The target is a bacterial YhcG N-terminal domain-containing protein: MSDKPVSLLIPPEGYADWLGDLKTRIHAAQQRATLAVNRELVLLYWQIGRDILARQAEQGWGAKVIDRLAQDLRRAFPDMKGFSRANLMYMRAFAECFRQPKMRPV

The starting nanobody, numbered sequentially along its chain: EVQLVESGGGLVQPGGSLRLSCAASDYTFGIIAMGWYRQAPGKGREFVAAISSEGITSYADSVKGRFTISRDNSKNTVYLQMNSLRAEDTAVYYCAAFRLLGVIRMYWGQGTQVTVSS

This is the structural model for those sequences.
Amino acid sequence: MSDKPVSLLIPPEGYADWLGDLKTRIHAAQQRATLAVNRELVLLYWQIGRDILARQAEQGWGAKVIDRLAQDLRRAFPDMKGFSRANLMYMRAFAECFRQPKMRPV
Amino acid sequence: EVQLVESGGGLVQPGGSLRLSCAASDYTFGIIAMGWYRQAPGKGREFVAAISSEGITSYADSVKGRFTISRDNSKNTVYLQMNSLRAEDTAVYYCAAFRLLGVIRMYWGQGTQVTVSS
Repeated sequence: MSDKPVSLLIPPEGYADWLGDLKTRIHAAQQRATLAVNRELVLLYWQIGRDILARQAEQGWGAKVIDRLAQDLRRAFPDMKGFSRANLMYMRAFAECFRQPKMRPV
Repeated sequence: EVQLVESGGGLVQPGGSLRLSCAASDYTFGIIAMGWYRQAPGKGREFVAAISSEGITSYADSVKGRFTISRDNSKNTVYLQMNSLRAEDTAVYYCAAFRLLGVIRMYWGQGTQVTVSS
């Protein structure tokens, strides 16, 4: 056995294989967590899109109102991604495709 | 980026049929719906049909009963069977996909021309 301390430049035996497996496990866990959050976000974004469609049809909401909505949502939820003007328009497009109640399980 | 490749467009007589295909590749994880839009000359792009990752279908009123959207077992390819075609169905048909991974985005293919003419 070496009397010298283990160098940080030379990893212990098996470290690289263990690290590779750990990275794989971390990525898999991140992916599962992302999928779980996405299931909840599908319903939320569909509902936001439905609300935008209804407001545009009933109250004449124009592009300036959608810009204001994006700004207000980003201010209220600064740690959340997905509230840009483009994202709101994608939510609207998604909801326009699936207008029937069966898109939303009850 | 999600890549969408359409095929199956062409010239057909009124009353005829065509089947469009759209294959999604690259970054297909998180796709929640795929579908078809069309754009006739001088007009805006309009919704035609969509199918969700759960198999729920939706159609524009103008195509109900004539068009059928479906997908293959992999869920990465969607088809649009177009029957009883009319001159007003002439358009560039675009495949679209909705992908959600924290944020929602929409992706487009390059389009395929469908011409209904005698």

Every structure and change in binding here is a computed prediction, with nothing measured in the lab.

## Mutant 1: swaps across the CDRs

We evaluate F29L+I51L+I56L+L100P for its effect on binding, and the predicted call is strongly unfavorable. In the starting binder, F29 rests on target Q31 and L35, I51 grazes target F98, and I56 meets target M103. Binder L100 lies against target N38, L41, V42 and Y45, with a backbone hydrogen bond to N38. The mutant finds no reliable pose, and we cannot single out one swap.

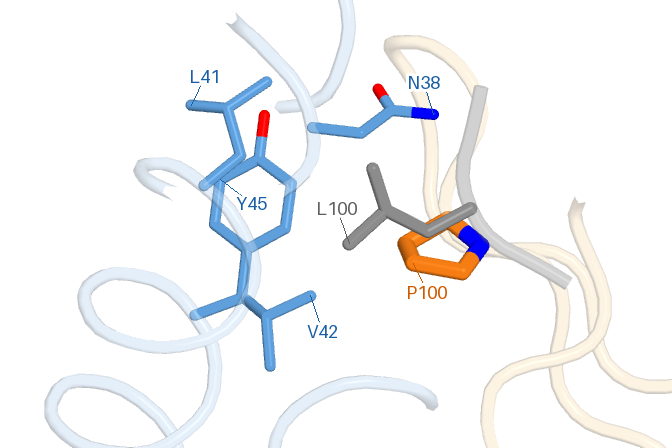
L100P, with the mutant overlaid on the earlier pose, shows the old side chain in gray, the new in orange, and target N38, L41, V42 and Y45 in blue. Dashes in these pictures mark polar contacts in a single prediction; the text counts only contacts that most of the models share.

## Mutant 2: position 29 in CDR1

The F29S variant is predicted to bind more strongly than the start, and it becomes the running best. Serine gives up the contacts with target Q31 and L35, which suggests that this patch is dispensable. Elsewhere, binder S52 now touches target P105 and hydrogen-bonds to its backbone, while binder L100 leaves target V42 and binder G102 loses its bond to target N38. The gain may come from a shift in how the loops sit.

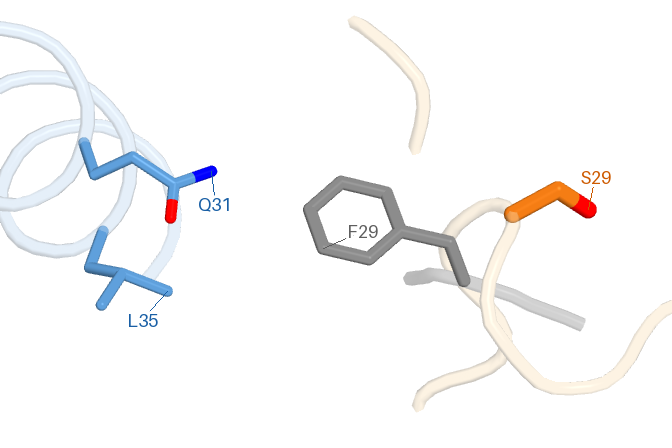
F29S is shown with target Q31 and L35.

## Mutant 3: position 100 in CDR3

Bearing L100P, the binder is predicted to bind far less strongly. Leucine covers target N38, L41 and Y45, but with proline no dependable pose emerges. Proline shortens the side chain's reach and locks the backbone, either of which could unseat CDR3. This swap alone could account for mutant 1.

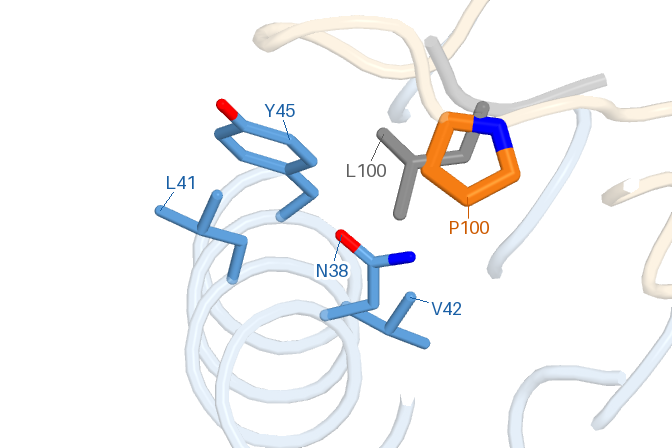
L100P is shown with target N38, L41, V42 and Y45.

## Mutant 4: position 102 in CDR3

Our model suggests that G102L hinders recognition of the target. Leucine keeps glycine's backbone hydrogen bond to target Y45 and reaches V37 and L41. Binder L100 even regains target V42 and its bond to N38, although binder R105 leaves target Y90. Added contact does not help here, perhaps because the loop needs glycine's backbone freedom.

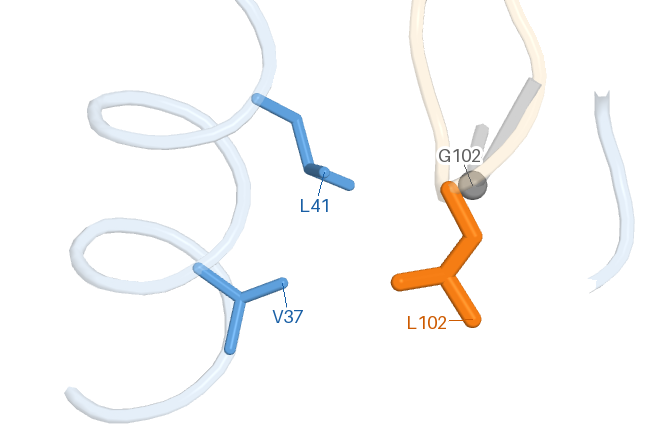
G102L is shown with target V37 and L41.

## Mutant 5: swaps in CDR2 and CDR3

When S58M+L100T+I104F+M106L is applied, binding is expected to weaken sharply. Beforehand, binder S58 hydrogen-bonds to the backbone of target C97, L100 lies on target L41 and Y45, I104 nestles among target Y45, M91 and F94, and M106 touches target Y90. Afterward, the model cannot place the binder with confidence. Losing a hydroxyl, shrinking one hydrophobic side chain and enlarging another are all plausible causes.

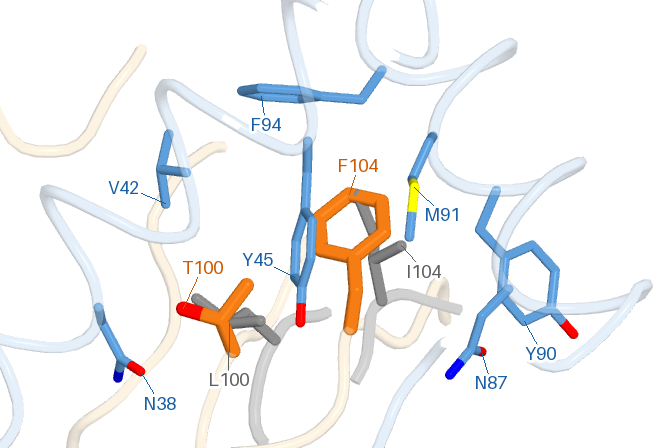
I104F and L100T are shown with target N38, V42, Y45, N87, Y90, M91 and F94.

## Mutant 6: position 52 in CDR2

For S52Y, the predicted effect on binding is unfavorable. Serine sits against target F98 and P105, bonding to the P105 backbone. Tyrosine gives up P105 and lies on target F94, F98 and M103, while binder I32 loses target V42 and binder I104 loses target M91. The ring may be nudging the rest of the interface out of place.

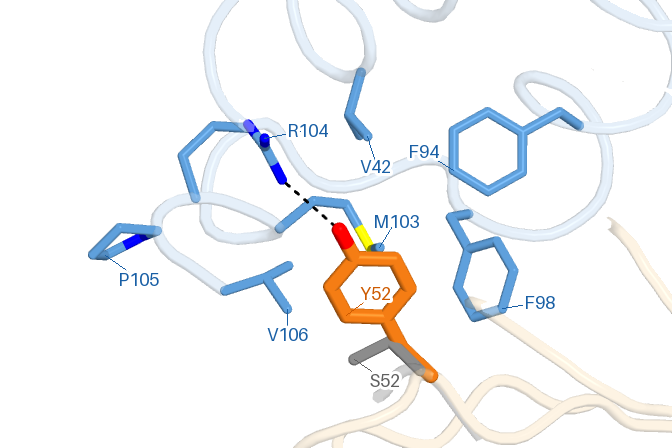
S52Y is shown with target V42, F94, F98, M103, R104, P105 and V106.

## Mutant 7: position 104 in CDR3

The I104T variant is predicted to bind much more weakly than the running best. Isoleucine fits among target Y45, M91 and F94, and its backbone bonds to target N87. With threonine, no convincing complex forms. Both residues are beta-branched, so the likely trouble is a smaller, more polar side chain in a hydrophobic pocket.

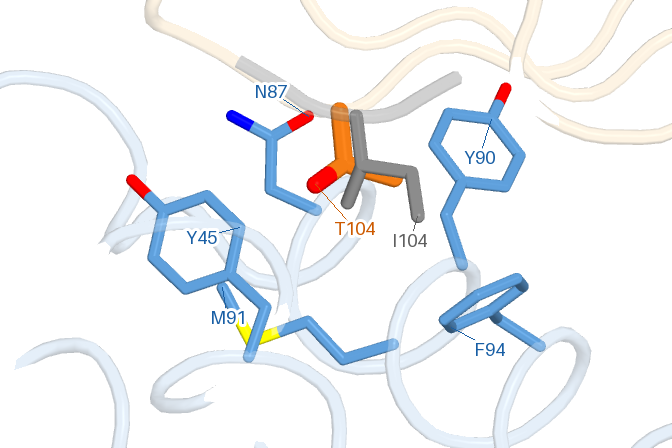
I104T is shown with target Y45, N87, Y90, M91 and F94.

## Mutant 8: back to position 52

Bearing S52F, the binder is expected to bind far less strongly. Phenylalanine cannot make serine's side-chain bond to the backbone of target P105, and the pose becomes too uncertain to read. Bulk again looks unwelcome, though the contacts do not tell us why this ring fares worse than tyrosine.

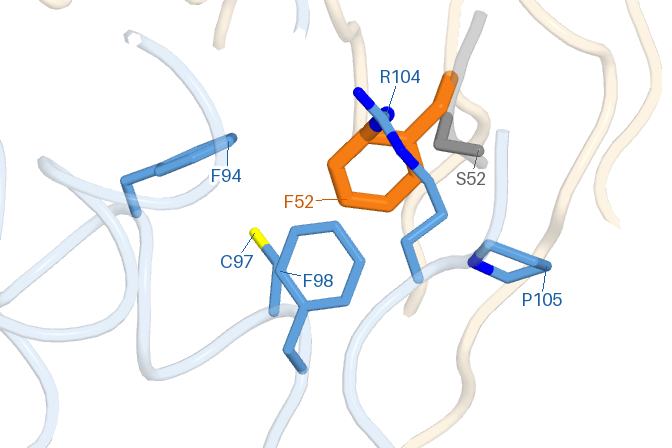
S52F is shown with target F94, C97, F98, R104 and P105.

## Mutant 9: back to position 102

Our model suggests that G102V impairs recognition. The backbone bond to target Y45 disappears, and valine only brushes target Y45 and K81. As with leucine here, binder L100 regains target V42 while binder R105 loses target Y90. That again fits a loop that prefers glycine.

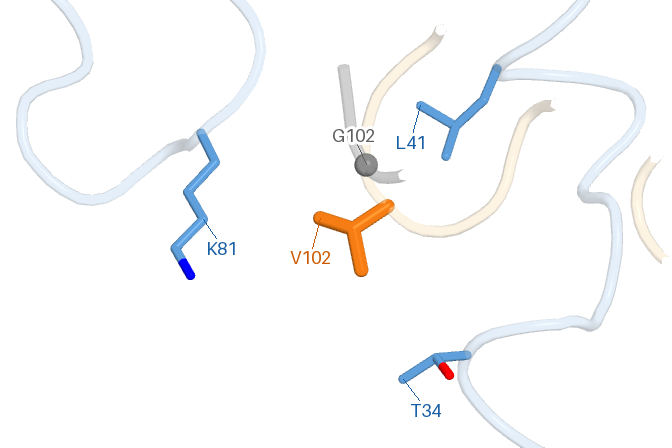
G102V is shown with target T34, L41 and K81.

## Mutant 10: position 54 in CDR2

With E54G applied, binding is expected to strengthen, and this mutant becomes the running best, keeping F29S. Glutamate leans on target V106, whereas glycine hardly reaches it. Binder S58 picks up target M103, and binder S52 loses its bond to target P105. Removing a charge beside a nonpolar residue, or loosening the loop, may let CDR2 settle more comfortably.

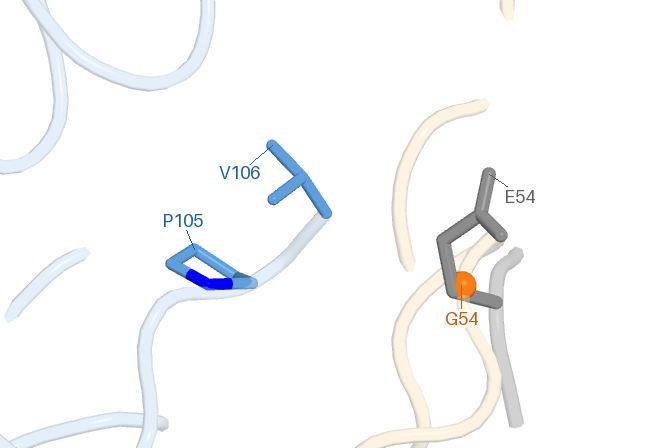
E54G is shown with target P105 and V106.

## Mutant 11: position 98 in CDR3

We evaluate F98M in the binder, and the predicted call is strongly unfavorable. The phenylalanine presses on target A93, F94 and C97, and methionine keeps only A93 and F94. Binder Y37 and A50 also lose target C97, while binder I104 trades target F94 for Y90. The flat, rigid ring probably organizes this region in a way a flexible chain cannot.

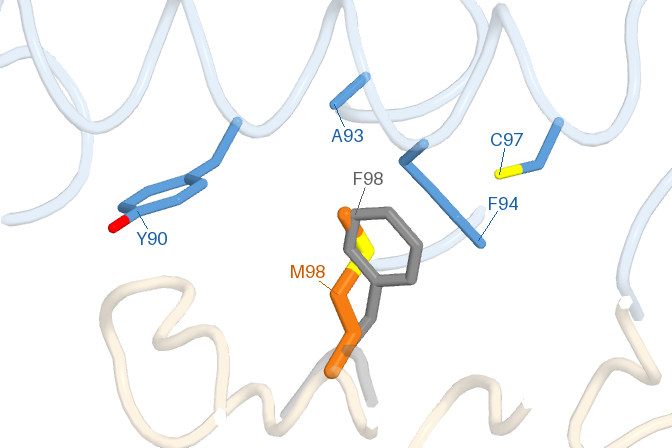
Binder F98M is shown with target Y90, A93, F94 and C97.

## Mutant 12: an aliphatic residue at 52

The S52L variant is expected to bind far more weakly than the running best. Leucine keeps target F98 but exchanges P105 for F94, and binder I56 and S58 both come away from target M103. Serine's hydrogen bond is already absent in the running best, so size is the likelier problem.

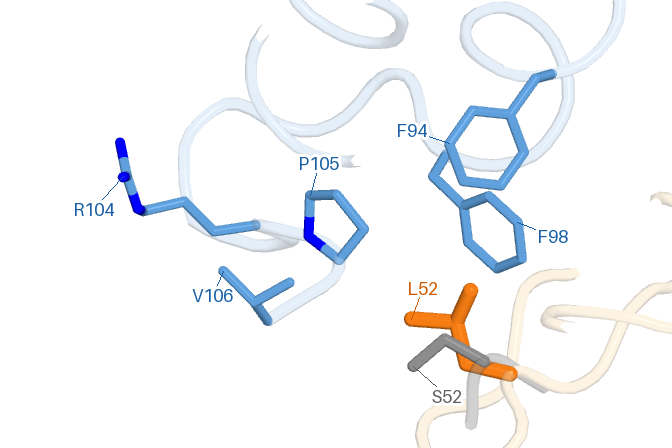
S52L is shown with target F94, F98, R104, P105 and V106.

## Mutant 13: a ring at 102

Bearing G102F, the binder is predicted to bind much less strongly. Phenylalanine keeps the backbone bond to target Y45, adds another to N38, and lies against V37 and L41. Farther off, however, binder Y37 loses target C97 and binder S58 loses target M103. The local gains may come at the price of how the whole binder sits.

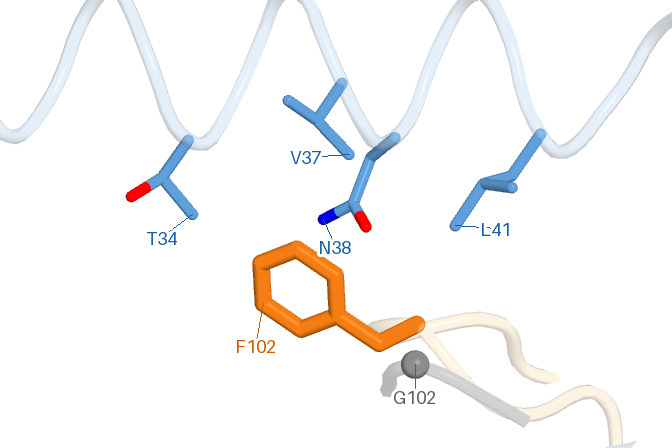
G102F is shown with target T34, V37, N38 and L41.

## Mutant 14: positions 52, 56, 102 and 104

Our model suggests that S52F+I56T+G102R+I104L greatly hinders recognition. Binder F52 and R102 keep their predecessors' contacts, T56 lets go of target M103, and L104 adds target Y90 to isoleucine's partners. Binder M106 gains target A93, but binder A33 and A50 both lose target F98. S52F is costly alone in mutant 8, which makes it a suspect, though nothing is isolated here.

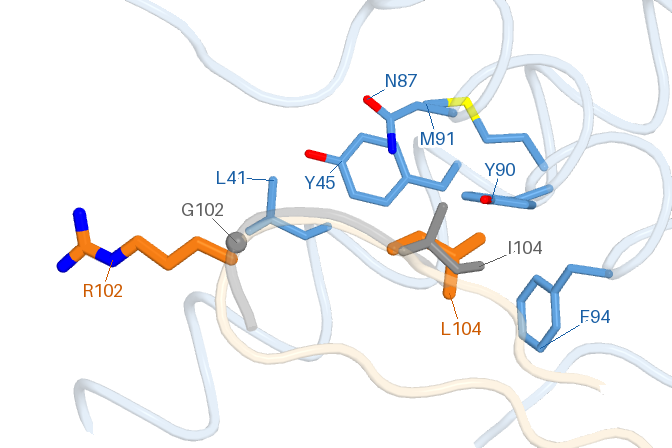
I104L and G102R are shown with target L41, Y45, N87, Y90, M91 and F94.

## Mutant 15: positions 33, 58, 102 and 105

When A33V+S58P+G102S+R105G is applied, predicted binding falls off steeply. In the running best, binder A33 and S58 touch target F98, S58 and G102 hydrogen-bond to target C97 and Y45 respectively, and R105 rests on target Y90. The mutant has no trustworthy pose. Proline removes the hydroxyl at 58 and may distort the strand, but any of these swaps could contribute.

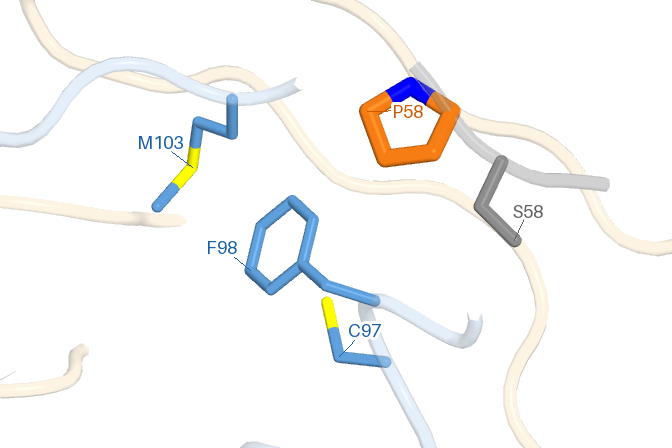
S58P is shown with target C97, F98 and M103.

## Mutant 16: positions 52, 99, 104 and 106

For S52T+R99Q+I104L+M106R, the predicted call is favorable, and all four swaps join the running best. Binder T52 keeps target F98 and P105 and adds a hydrogen bond to the backbone of target V106. Binder L104 retains target Y45, M91 and F94 and gains Y90, but drops the bond to N87. Binder R106 touches target Y90 as methionine did, and position 99 makes no lasting contact either way. Binder A50 loses target C97, and binder L100 loses target N38. A small hydroxyl at 52 and a well-filled pocket at 104 both make chemical sense, but the credit belongs to the set.

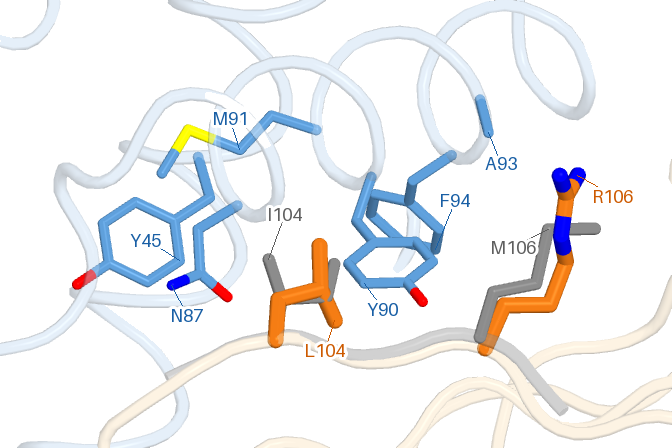
I104L and M106R are shown with target Y45, N87, Y90, M91, A93 and F94.

## Mutant 17: alanine at 100

The L100A variant is predicted to bind more weakly than the running best. Alanine makes a backbone bond to target N38 but gives up leucine's contacts with L41, V42 and Y45, and binder T52 loses its bond to target V106. The hydrophobic cover seems to be worth more than the new bond.

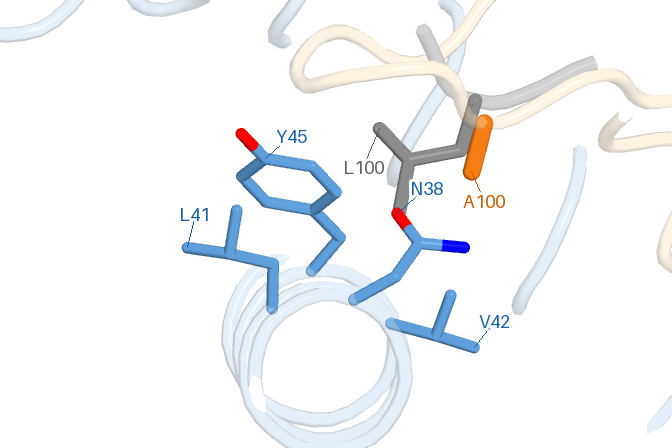
L100A is shown with target N38, L41, V42 and Y45.

## What this target wants

The best design overall is mutant 16, carrying F29S+S52T+E54G+R99Q+I104L+M106R. Its modelled interface is confident, and it is predicted to bind far better than the start.

Its sequence is: EVQLVESGGGLVQPGGSLRLSCAASDYTSGIIAMGWYRQAPGKGREFVAAITSGGITSYADSVKGRFTISRDNSKNTVYLQMNSLRAEDTAVYYCAAFQLLGVLRRYWGQGTQVTVSS

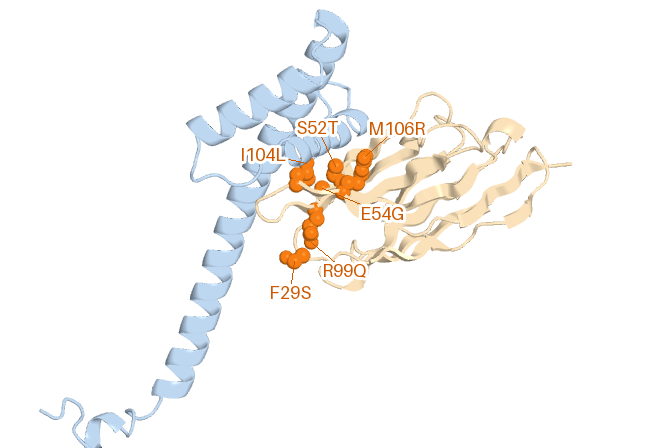
The final complex shows the target in pale blue, the binder in pale orange, and the side chains changed from the start as orange spheres.

The predictions favor a hydrophobic CDR3 against the target's helices. That means a phenylalanine at binder 98 on target A93, F94 and C97, a leucine at 100 on target L41, V42 and Y45, and leucine or isoleucine at 104 among target Y45, M91 and F94. Glycine at 102 outperforms every replacement tried alone.

Around target C97, F98 and the loop beyond, they favor a small hydroxyl side chain at binder 52 and glycine over glutamate at 54. Binder I56 and S58 stay in place, with S58 bonding to the backbone of target C97, although neither is tested alone. In CDR1, serine is preferred to phenylalanine at 29, despite making no steady contact.

The swaps to avoid, by these predictions, are bulk at binder 52 or 102, methionine at 98, proline or alanine at 100, and threonine at 104. Extra local contact seems to be worth little on this target when it disturbs the fit elsewhere.